Q: The target is a cysteine proteinase inhibitor from the fern Adiantum capillus-veneris. How does the starting 64-residue minibinder sit on it?

Target: MDFGAARPWCLVLLIGMALFMQTMAQTGVKEKISNAQNSAQLQDLASFAVKQYNSKQGFQLQFVRLVSAEQQVVSGLMYYLVIEASSKGKSNYYEAKVLVQAWRNIKSLESFKQMKKSGSTDVETNV

Starting binder: MEAVVKVLKKMYESSDLKKKQDYIIKEGRKVEKNGDENDEETRLELQILQTMLAAVEMQIIAQQ

Predicted structure:
């Protein structure tokens, strides 16, 4: 009777099942990032998003601050960033989607749009 | 699932979140480069590694 040898494999299977279940439960779910506005990494992503938008669309937005962020596990990590940026001395809020593909060392701006004031309906445009 | 086991061992050995992050990225890049993208086990392994990376990054941000 081989009690000891069989039990390590049962533990490996249980850990593997737990990881699989966690992966399935978290994939595709947007999760708010606590303390996002103080994260240097997320501030760099927000700055990247503004620079990419300016380059592609011919604008000259100046990054002011990161307001909030959400993370979503996809084929990579999708970041939903709320950004304050200014143009000609006036600040506005923008929503940016930045996809980070760590395995390929790629980041790409998937969407960048100005947020409307409360009570307005926006038409979303991709970048 | 070899890369996932390596990552789990590393995470158990170290409490340094930055080291965990770097190791997960290193192992994920190996799997992405060397693996067969049509292989179900390879795709599942990358998905698990991605979730582990997301969790570590959230922990890093929470400590800032």
């Amino acid at each position: 009777m081989d009690f000891g040898a069989a039990r390590p494999w049962c533990l490996v299977l249980l850990i593997g099942m737990a990881l699989f279940m966690q992966t399935m439960a978290q994939t595709g779910v947007k999760e708010k990032i606590s303390n996002a506005q103080n994260s240097a990494q997320l501030q760099d992503l927000a700055s990247f998003a503004v620079k990419q938008y300016n380059s592609k669309q011919g604008f000259q937005l100046q990054f002011v601050r990161l307001v909030s962020a959400e993370q979503q596990v996809v084929s990579g990590l999708m970041y939903y960033l709320v950004i304050e940026a200014s143009s000609k001395g006036k600040s506005n809020y923008y929503e940016a989607k930045v996809l980070v593909q760590a395995w390929r060392n790629i980041k790409s701006l998937e969407s960048f749009k100005q947020m409307k004031k409360s009570g307005s309906t926006d038409v979303e445009t991709n970048v | 699932m070899e890369a996932v086991v390596k990552v789990l061992k590393k995470m158990y050995e170290s409490s340094d979140l930055k080291k965990k992050q770097d190791y997960i990225i290193k192992e994920g890049r190996k799997v992405e480069k060397n693996g067969d993208e049509n292989d179900e086990e390879t795709r599942l392994e990358l998905q698990i590694l991605q979730t582990m990376l997301a969790a570590v990054e959230m922990q890093i941000i929470a400590q800032q």

A: Binder helix 3 runs from target Phe20 and Thr23, across Val73 and Leu77, to Ile33 and Ser39. Together with helix 2, it also surrounds target Trp103. All structures and outcomes here are computed, not measured.

Q: What does the binder mutant Arg29Gln/Gln50Arg/Met58Ile do? Arg29 hydrogen-bonds to the target's Ala102 backbone, Gln50 lies against target Val73, Gly76, Leu77 and Trp103, and Met58 meets target Ile33.

A: It underperforms the start badly in silico, with no reliable binding mode. Burying arginine's charge in that hydrophobic patch may be costly.

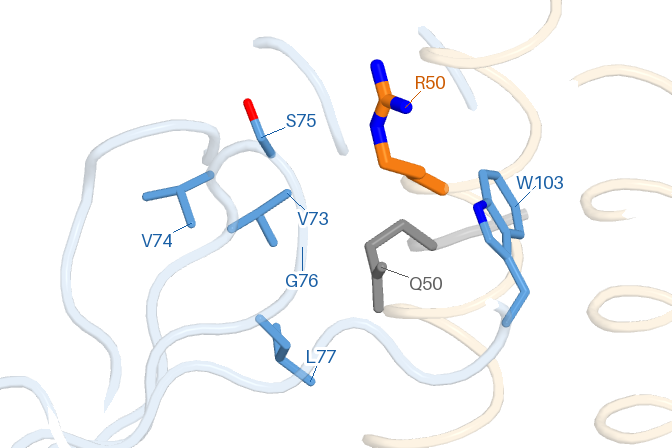
Gln50Arg near target Val73, Leu77 and Trp103, with the old side chain gray, the new one orange and target residues blue. In every panel, a dashed line is a polar contact in that particular model; the discussion ignores those that don't recur across predictions.

Q: And Val31Ile/Gln50Leu/Thr51His? Val31 has no lasting contact, Gln50 occupies that patch, and Thr51 touches target Thr23 and Gln26.

A: This outperforms the start in silico, and all three mutations carry forward as the current lead. Leu50 keeps the same neighbors, probably suiting them better than a polar amide. His51 hydrogen-bonds to the target backbone at Met24 and Gln26, while Ile31 stays off the interface.

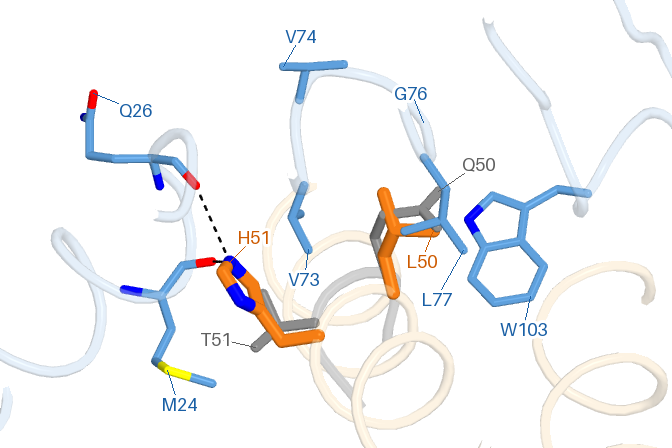
Gln50Leu/Thr51His with target Met24, Gln26, Val73, Leu77 and Trp103.

Q: What about Arg29Lys/Glu32Pro/Glu57Asn? Arg29 and Glu32 flank target Trp103, Glu32 forms a salt bridge with target Arg104, and Glu57 bonds to target Tyr79.

A: It underperforms the current lead in silico. Asn57 keeps its bond, but Lys29 misses the target's Ala102 backbone and the salt bridge disappears. Proline may also distort helix 2.

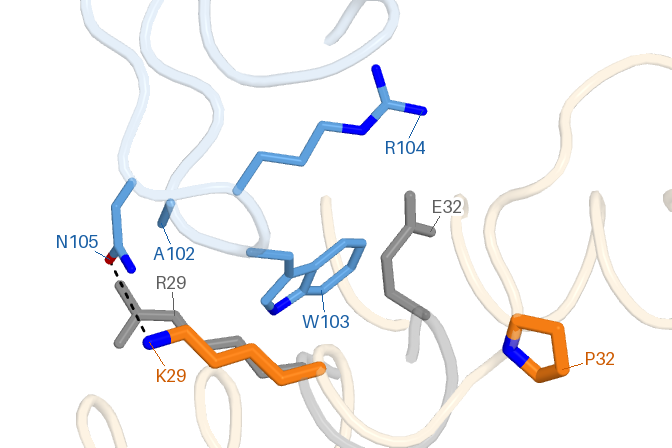
Arg29Lys/Glu32Pro beside target Ala102, Trp103 and Arg104.

Q: Met1Ile/Arg29Trp/Ala54Asn? Met1 touches target Met21, Arg29 lies on target Trp103, and Ala54 grazes target Gln71, Val73 and Leu77.

A: In silico, it underperforms by a wide margin. Ile1 loses contact, yet Trp29 retains the backbone bond and Asn54 bonds to target Gln71. The contacts don't readily explain so large a drop.

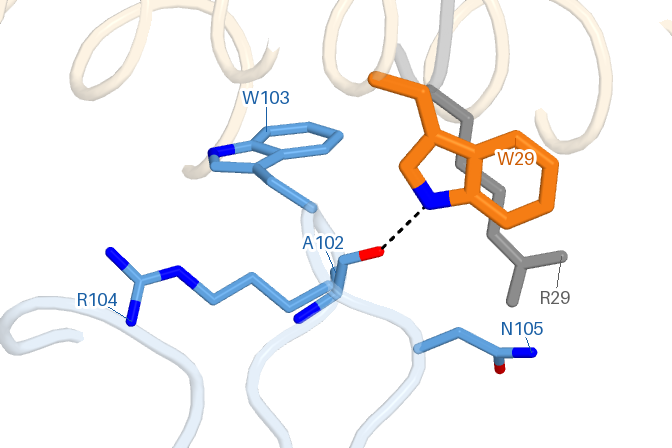
Arg29Trp near target Ala102, Trp103 and Asn105.

Q: How does Gln21Leu/Arg29Gln/Ala54Ile/Gln64Glu fare? Gln21 brushes target Gln41, Arg29 bonds to target Ala102, Ala54 faces target Val73, and Gln64's backbone bonds to target Asn35.

A: It heavily underperforms in silico, and its placement is uncertain. Isoleucine might crowd position 54, though nothing isolates that change.

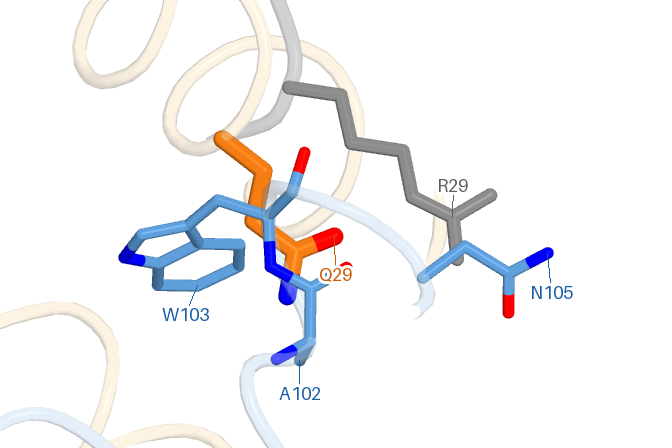
Arg29Gln laid onto the earlier design's pose, near target Ala102, Trp103 and Asn105.

Q: Ile25Phe/Arg29Val/Leu50Tyr/Met58Phe? Ile25 skims target Trp103, Arg29 and Leu50 press against it, and Met58 meets target Ile33 and Gln71.

A: The mutant underperforms sharply in silico. Phe25 reaches target Trp103 and Phe58 adds target Glu31, but Val29 loses the backbone bond. Tyr50 bonds to target Ala102 and Trp103 while leaving Val73, suggesting that its ring fits the patch poorly.

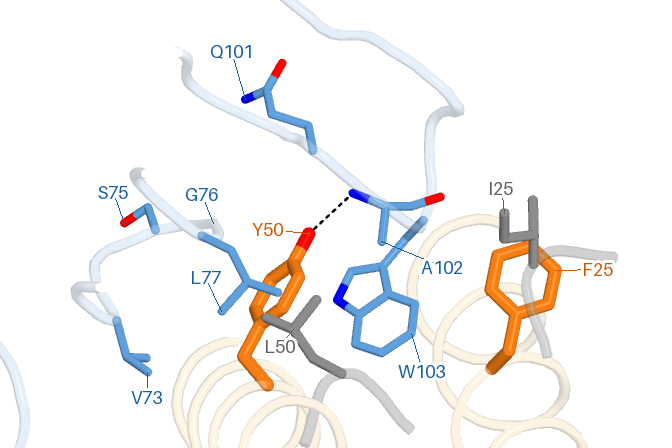
Leu50Tyr/Ile25Phe around target Val73, Leu77, Ala102 and Trp103.

Q: What happens with Gln21Tyr/Glu32Pro/Ala62Ser/Gln64Tyr? Gln21 and Ala62 hardly reach the target, Glu32 pairs with target Arg104, and Gln64 bonds to target Asn35.

A: It underperforms severely in silico. Tyr64 moves onto target Asn38, while Tyr21 and Ser62 offer little. Pro32 again removes the salt bridge, and binder Ile24 and Leu53 leave target Trp103, perhaps because helix 2 is disturbed.

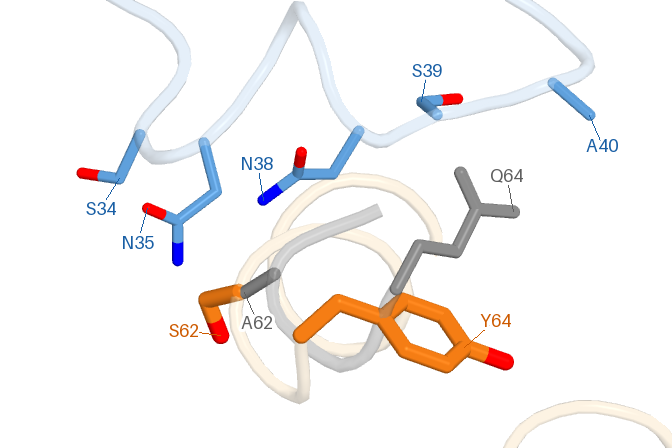
Gln64Tyr/Ala62Ser near target Asn35, Asn38 and Ser39.

Q: Ile25Gly/Leu50Val/Leu53Ile? Ile25 lightly touches target Trp103, and both leucines sit against target Leu77 and Trp103.

A: This greatly underperforms in silico. Val50 keeps its neighbors, but Ile53 shifts to target Ala102. Glycine and beta-branched residues favor helices less than leucine does, which may loosen the fit.

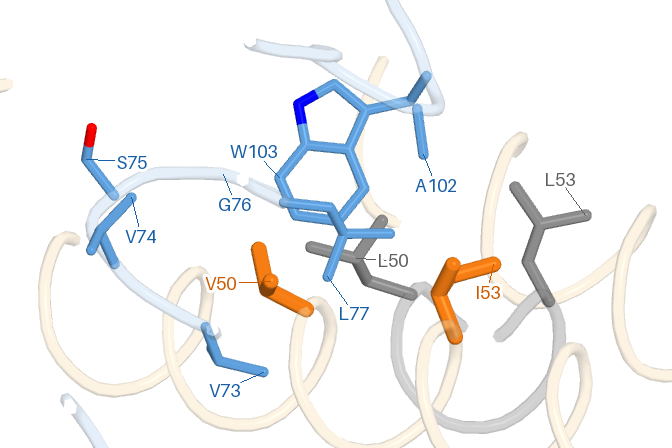
Leu50Val/Leu53Ile with target Val73, Leu77, Ala102 and Trp103.

Q: And Gln21Glu/Gly28Met/Arg29Gln/Gln47Thr? Gln21 and Gly28 are marginal contacts, while Arg29 and Gln47 bond to the target backbone at Ala102 and Val74, respectively.

A: It roughly matches the current lead in silico and isn't kept. Both bonds go, but Met28 and binder Ile25 now rest on target Trp103, possibly compensating. Gln29 can therefore be tolerated, at least in this company.

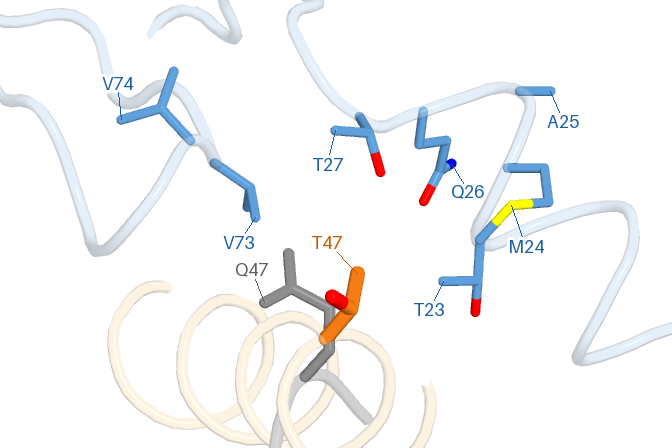
Gln47Thr near target Thr23, Ala25, Thr27 and Val74.

Q: Ile24Tyr/Leu44Glu/Ala54Ile? Ile24 contacts target Trp103, Leu44 covers target Met21 and Ala25, and Ala54 sits near target Val73.

A: It underperforms drastically in silico, without a dependable pose. Another mutant with an enlarged residue 54 suggests tight space there, although Tyr24 or Glu44 could be responsible.

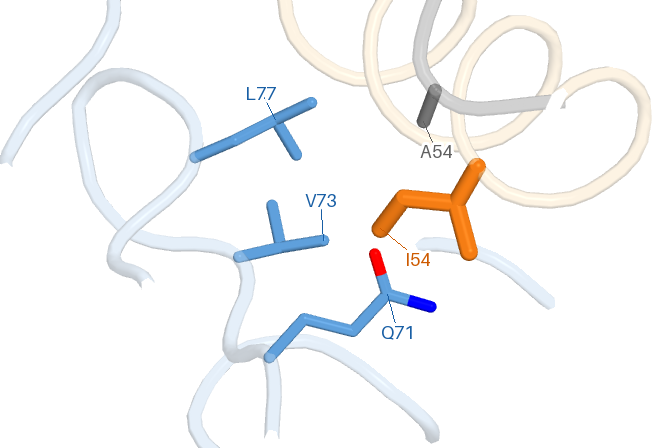
Ala54Ile facing target Gln71, Val73 and Leu77.

Q: What about Lys10Phe/Leu44Arg/Met52Leu/Met58Arg? Lys10 and Met52 have no regular target contact, Leu44 meets target Met21 and Ala25, and Met58 meets target Ile33 and Gln71.

A: In silico it outperforms the current lead and replaces it, keeping all four mutations. Arg58 retains that packing, reaches target Glu31 and hydrogen-bonds to Gln71. Nearby, binder Glu57 gains bonds to target Gln41 and Gln71. This polar network plausibly helps, though its share is unknown. Arg44 still touches target Ala25, while Phe10 and Leu52 remain off the interface.

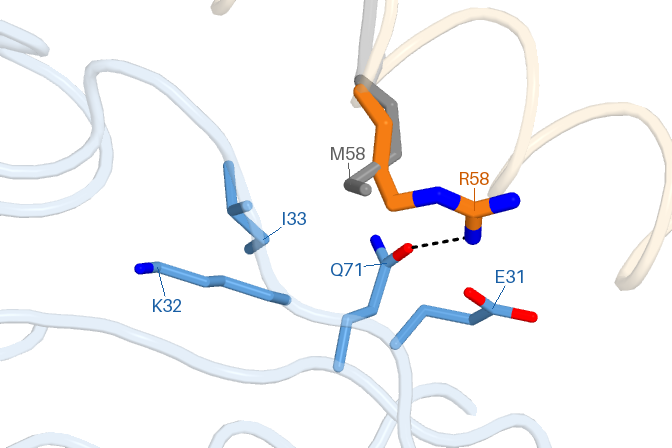
Met58Arg beside target Glu31, Ile33 and Gln71.

Q: Ile48Leu/His51Ala/Glu57Ile? Ile48 contacts target Met21 and Met24, His51 bonds to the target backbone, and Glu57 to target Gln41, Gln71 and Tyr79.

A: It comes out about level in silico, so the current lead stays. Leu48 meets target Phe20 and Met24, Ala51 meets target Thr23, and Ile57 makes only glancing contact. The lost hydrogen bonds seem dispensable here, perhaps offset by nonpolar packing.

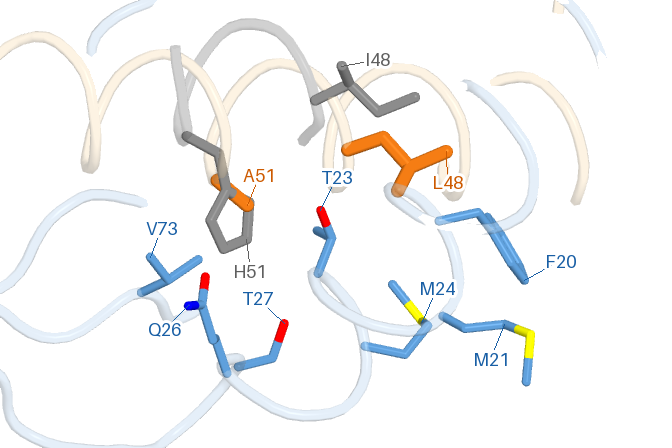
His51Ala/Ile48Leu near target Phe20, Met21, Thr23 and Met24.

Q: Gln47Thr/Glu57Met/Arg58Met? Gln47 bonds to the target backbone at Gln26 and Val74, and Glu57 and Arg58 both bond to target Gln71.

A: That combination underperforms in silico. Thr47 and Met58 still pack, but all three positions lose their hydrogen bonds. Since Thr47 and a nonpolar residue 57 were each tolerated before, losing Arg58, or the combined loss, seems the likelier cause.

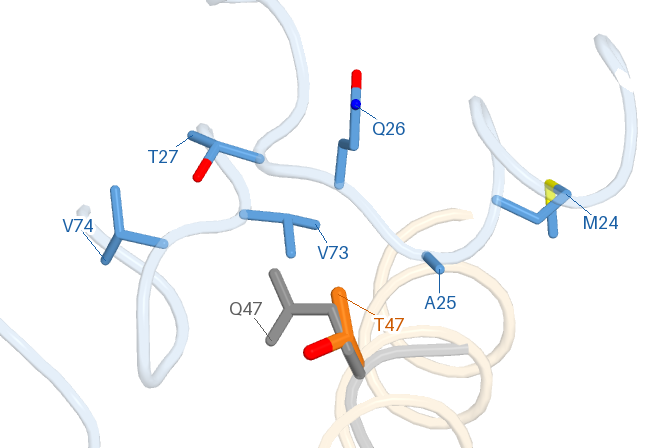
Gln47Thr with target Ala25, Gln26 and Val74.

Q: How about Ile48Val/His51Trp/Ile61Leu? Ile48 and His51 share target Met24, and Ile61 nestles among target Ile33, Ser39 and Leu42.

A: It underperforms substantially in silico. Val48 leaves target Met24, Leu61 leaves target Ser39 and its backbone bond to Asn35, and Trp51 packs without hydrogen bonding. Alanine was tolerated at 51, so bulk there is more suspect than the missing bonds.

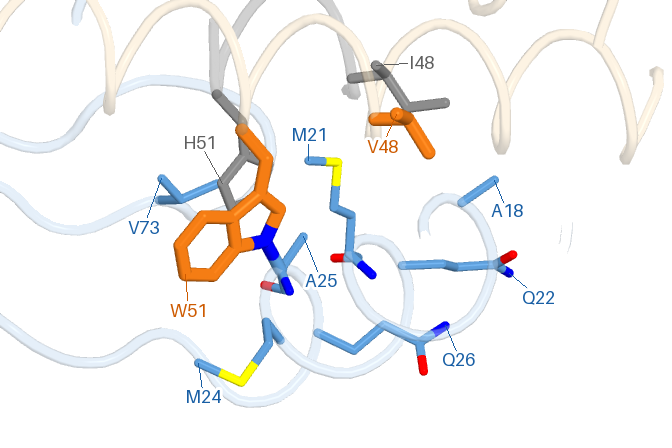
His51Trp/Ile48Val beside target Met21, Met24, Ala25 and Val73.

Q: Leu50Met/Ala54Glu/Glu57Asp? Leu50 fills the hydrophobic patch, Ala54 borders it, and Glu57 bonds to target Gln41, Gln71 and Tyr79.

A: The current lead far outperforms it in silico. Met50 keeps its contacts and Asp57 loses its bonds. Glu54 presses on target Gln71, Val73 and Leu77, probably bringing unwelcome bulk and charge. Binder Arg58 gains a salt bridge with target Glu31 but lets go of Ile33 and its Gln71 bond.

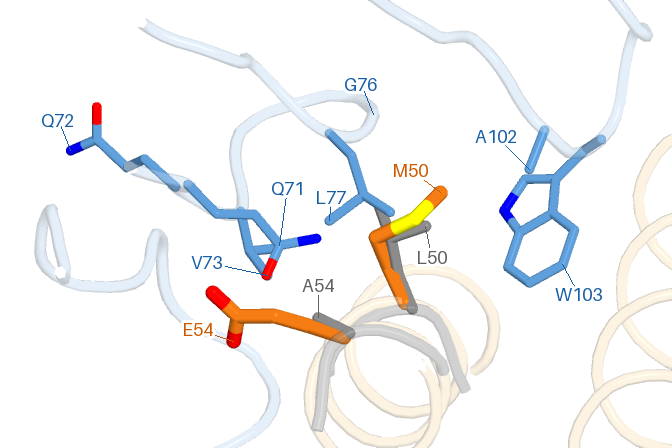
Leu50Met/Ala54Glu against target Gln71, Val73, Leu77 and Trp103.

Q: Leu46Tyr/Leu53Ile/Arg58Pro? Both leucines contact target Trp103, and Arg58 spans target Glu31, Ile33 and Gln71.

A: It underperforms steeply in silico, with no trustworthy pose. Proline probably disrupts helix 3, and the other mutations may spoil the fit around target Trp103.

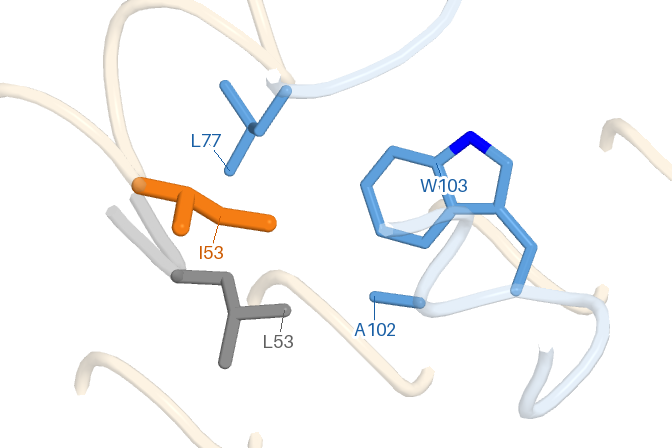
Leu53Ile near target Leu77, Ala102 and Trp103.

Q: And Arg29Lys/Leu46Thr/Leu49Ala? All three original residues lie against target Trp103.

A: In silico, this underperforms by a long way, and no clear complex emerges. Shrinking both leucines probably strips away hydrophobic cover for the tryptophan.

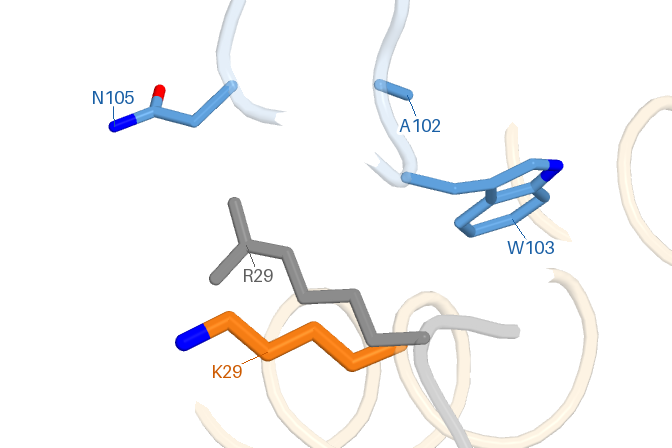
Arg29Lys laid onto the earlier design's pose, beside target Ala102, Trp103 and Asn105.

Q: Which design is best overall?

A: The one combining Val31Ile/Gln50Leu/Thr51His with Lys10Phe/Leu44Arg/Met52Leu/Met58Arg. It far outperforms the start in silico, with a confidently predicted interface.

Final binder: MEAVVKVLKFMYESSDLKKKQDYIIKEGRKIEKNGDENDEETRRELQILLHLLAAVERQIIAQQ

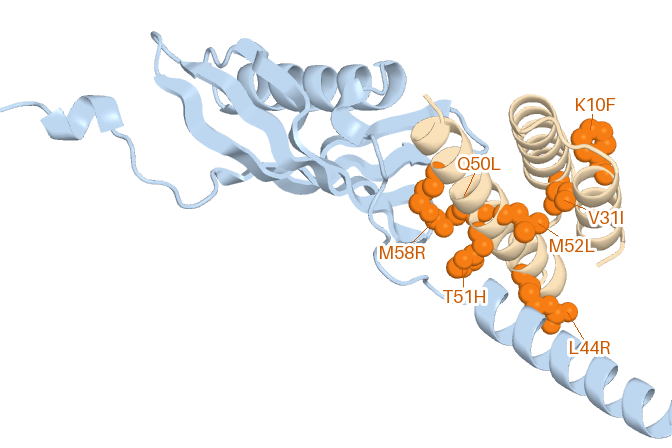
The whole final complex, with the target pale blue, the binder pale orange and side chains that differ from the start as orange spheres.

Q: What does this target want from a binder?

A: The predictions favor hydrophobic enclosure of target Trp103 by binder leucines 46, 49, 50 and 53, with Leu50 also covering target Val73 and Leu77. At the rim, they favor Arg29 against that tryptophan and Glu32 paired with target Arg104. Further along, they favor a small Ala54, a long, hydrogen-bonding Arg58 by target Gln71, and Ile61 against target Ile33 and Leu42. Binder Gln47, His51 and Glu57 supply hydrogen bonds but appear replaceable in some combinations.

Because mutations always come in groups, these preferences are inferences. The predictions argue against proline in the contacting helices, larger residues at 54, tryptophan at 51, and charged, aromatic or smaller replacements for the leucines around target Trp103.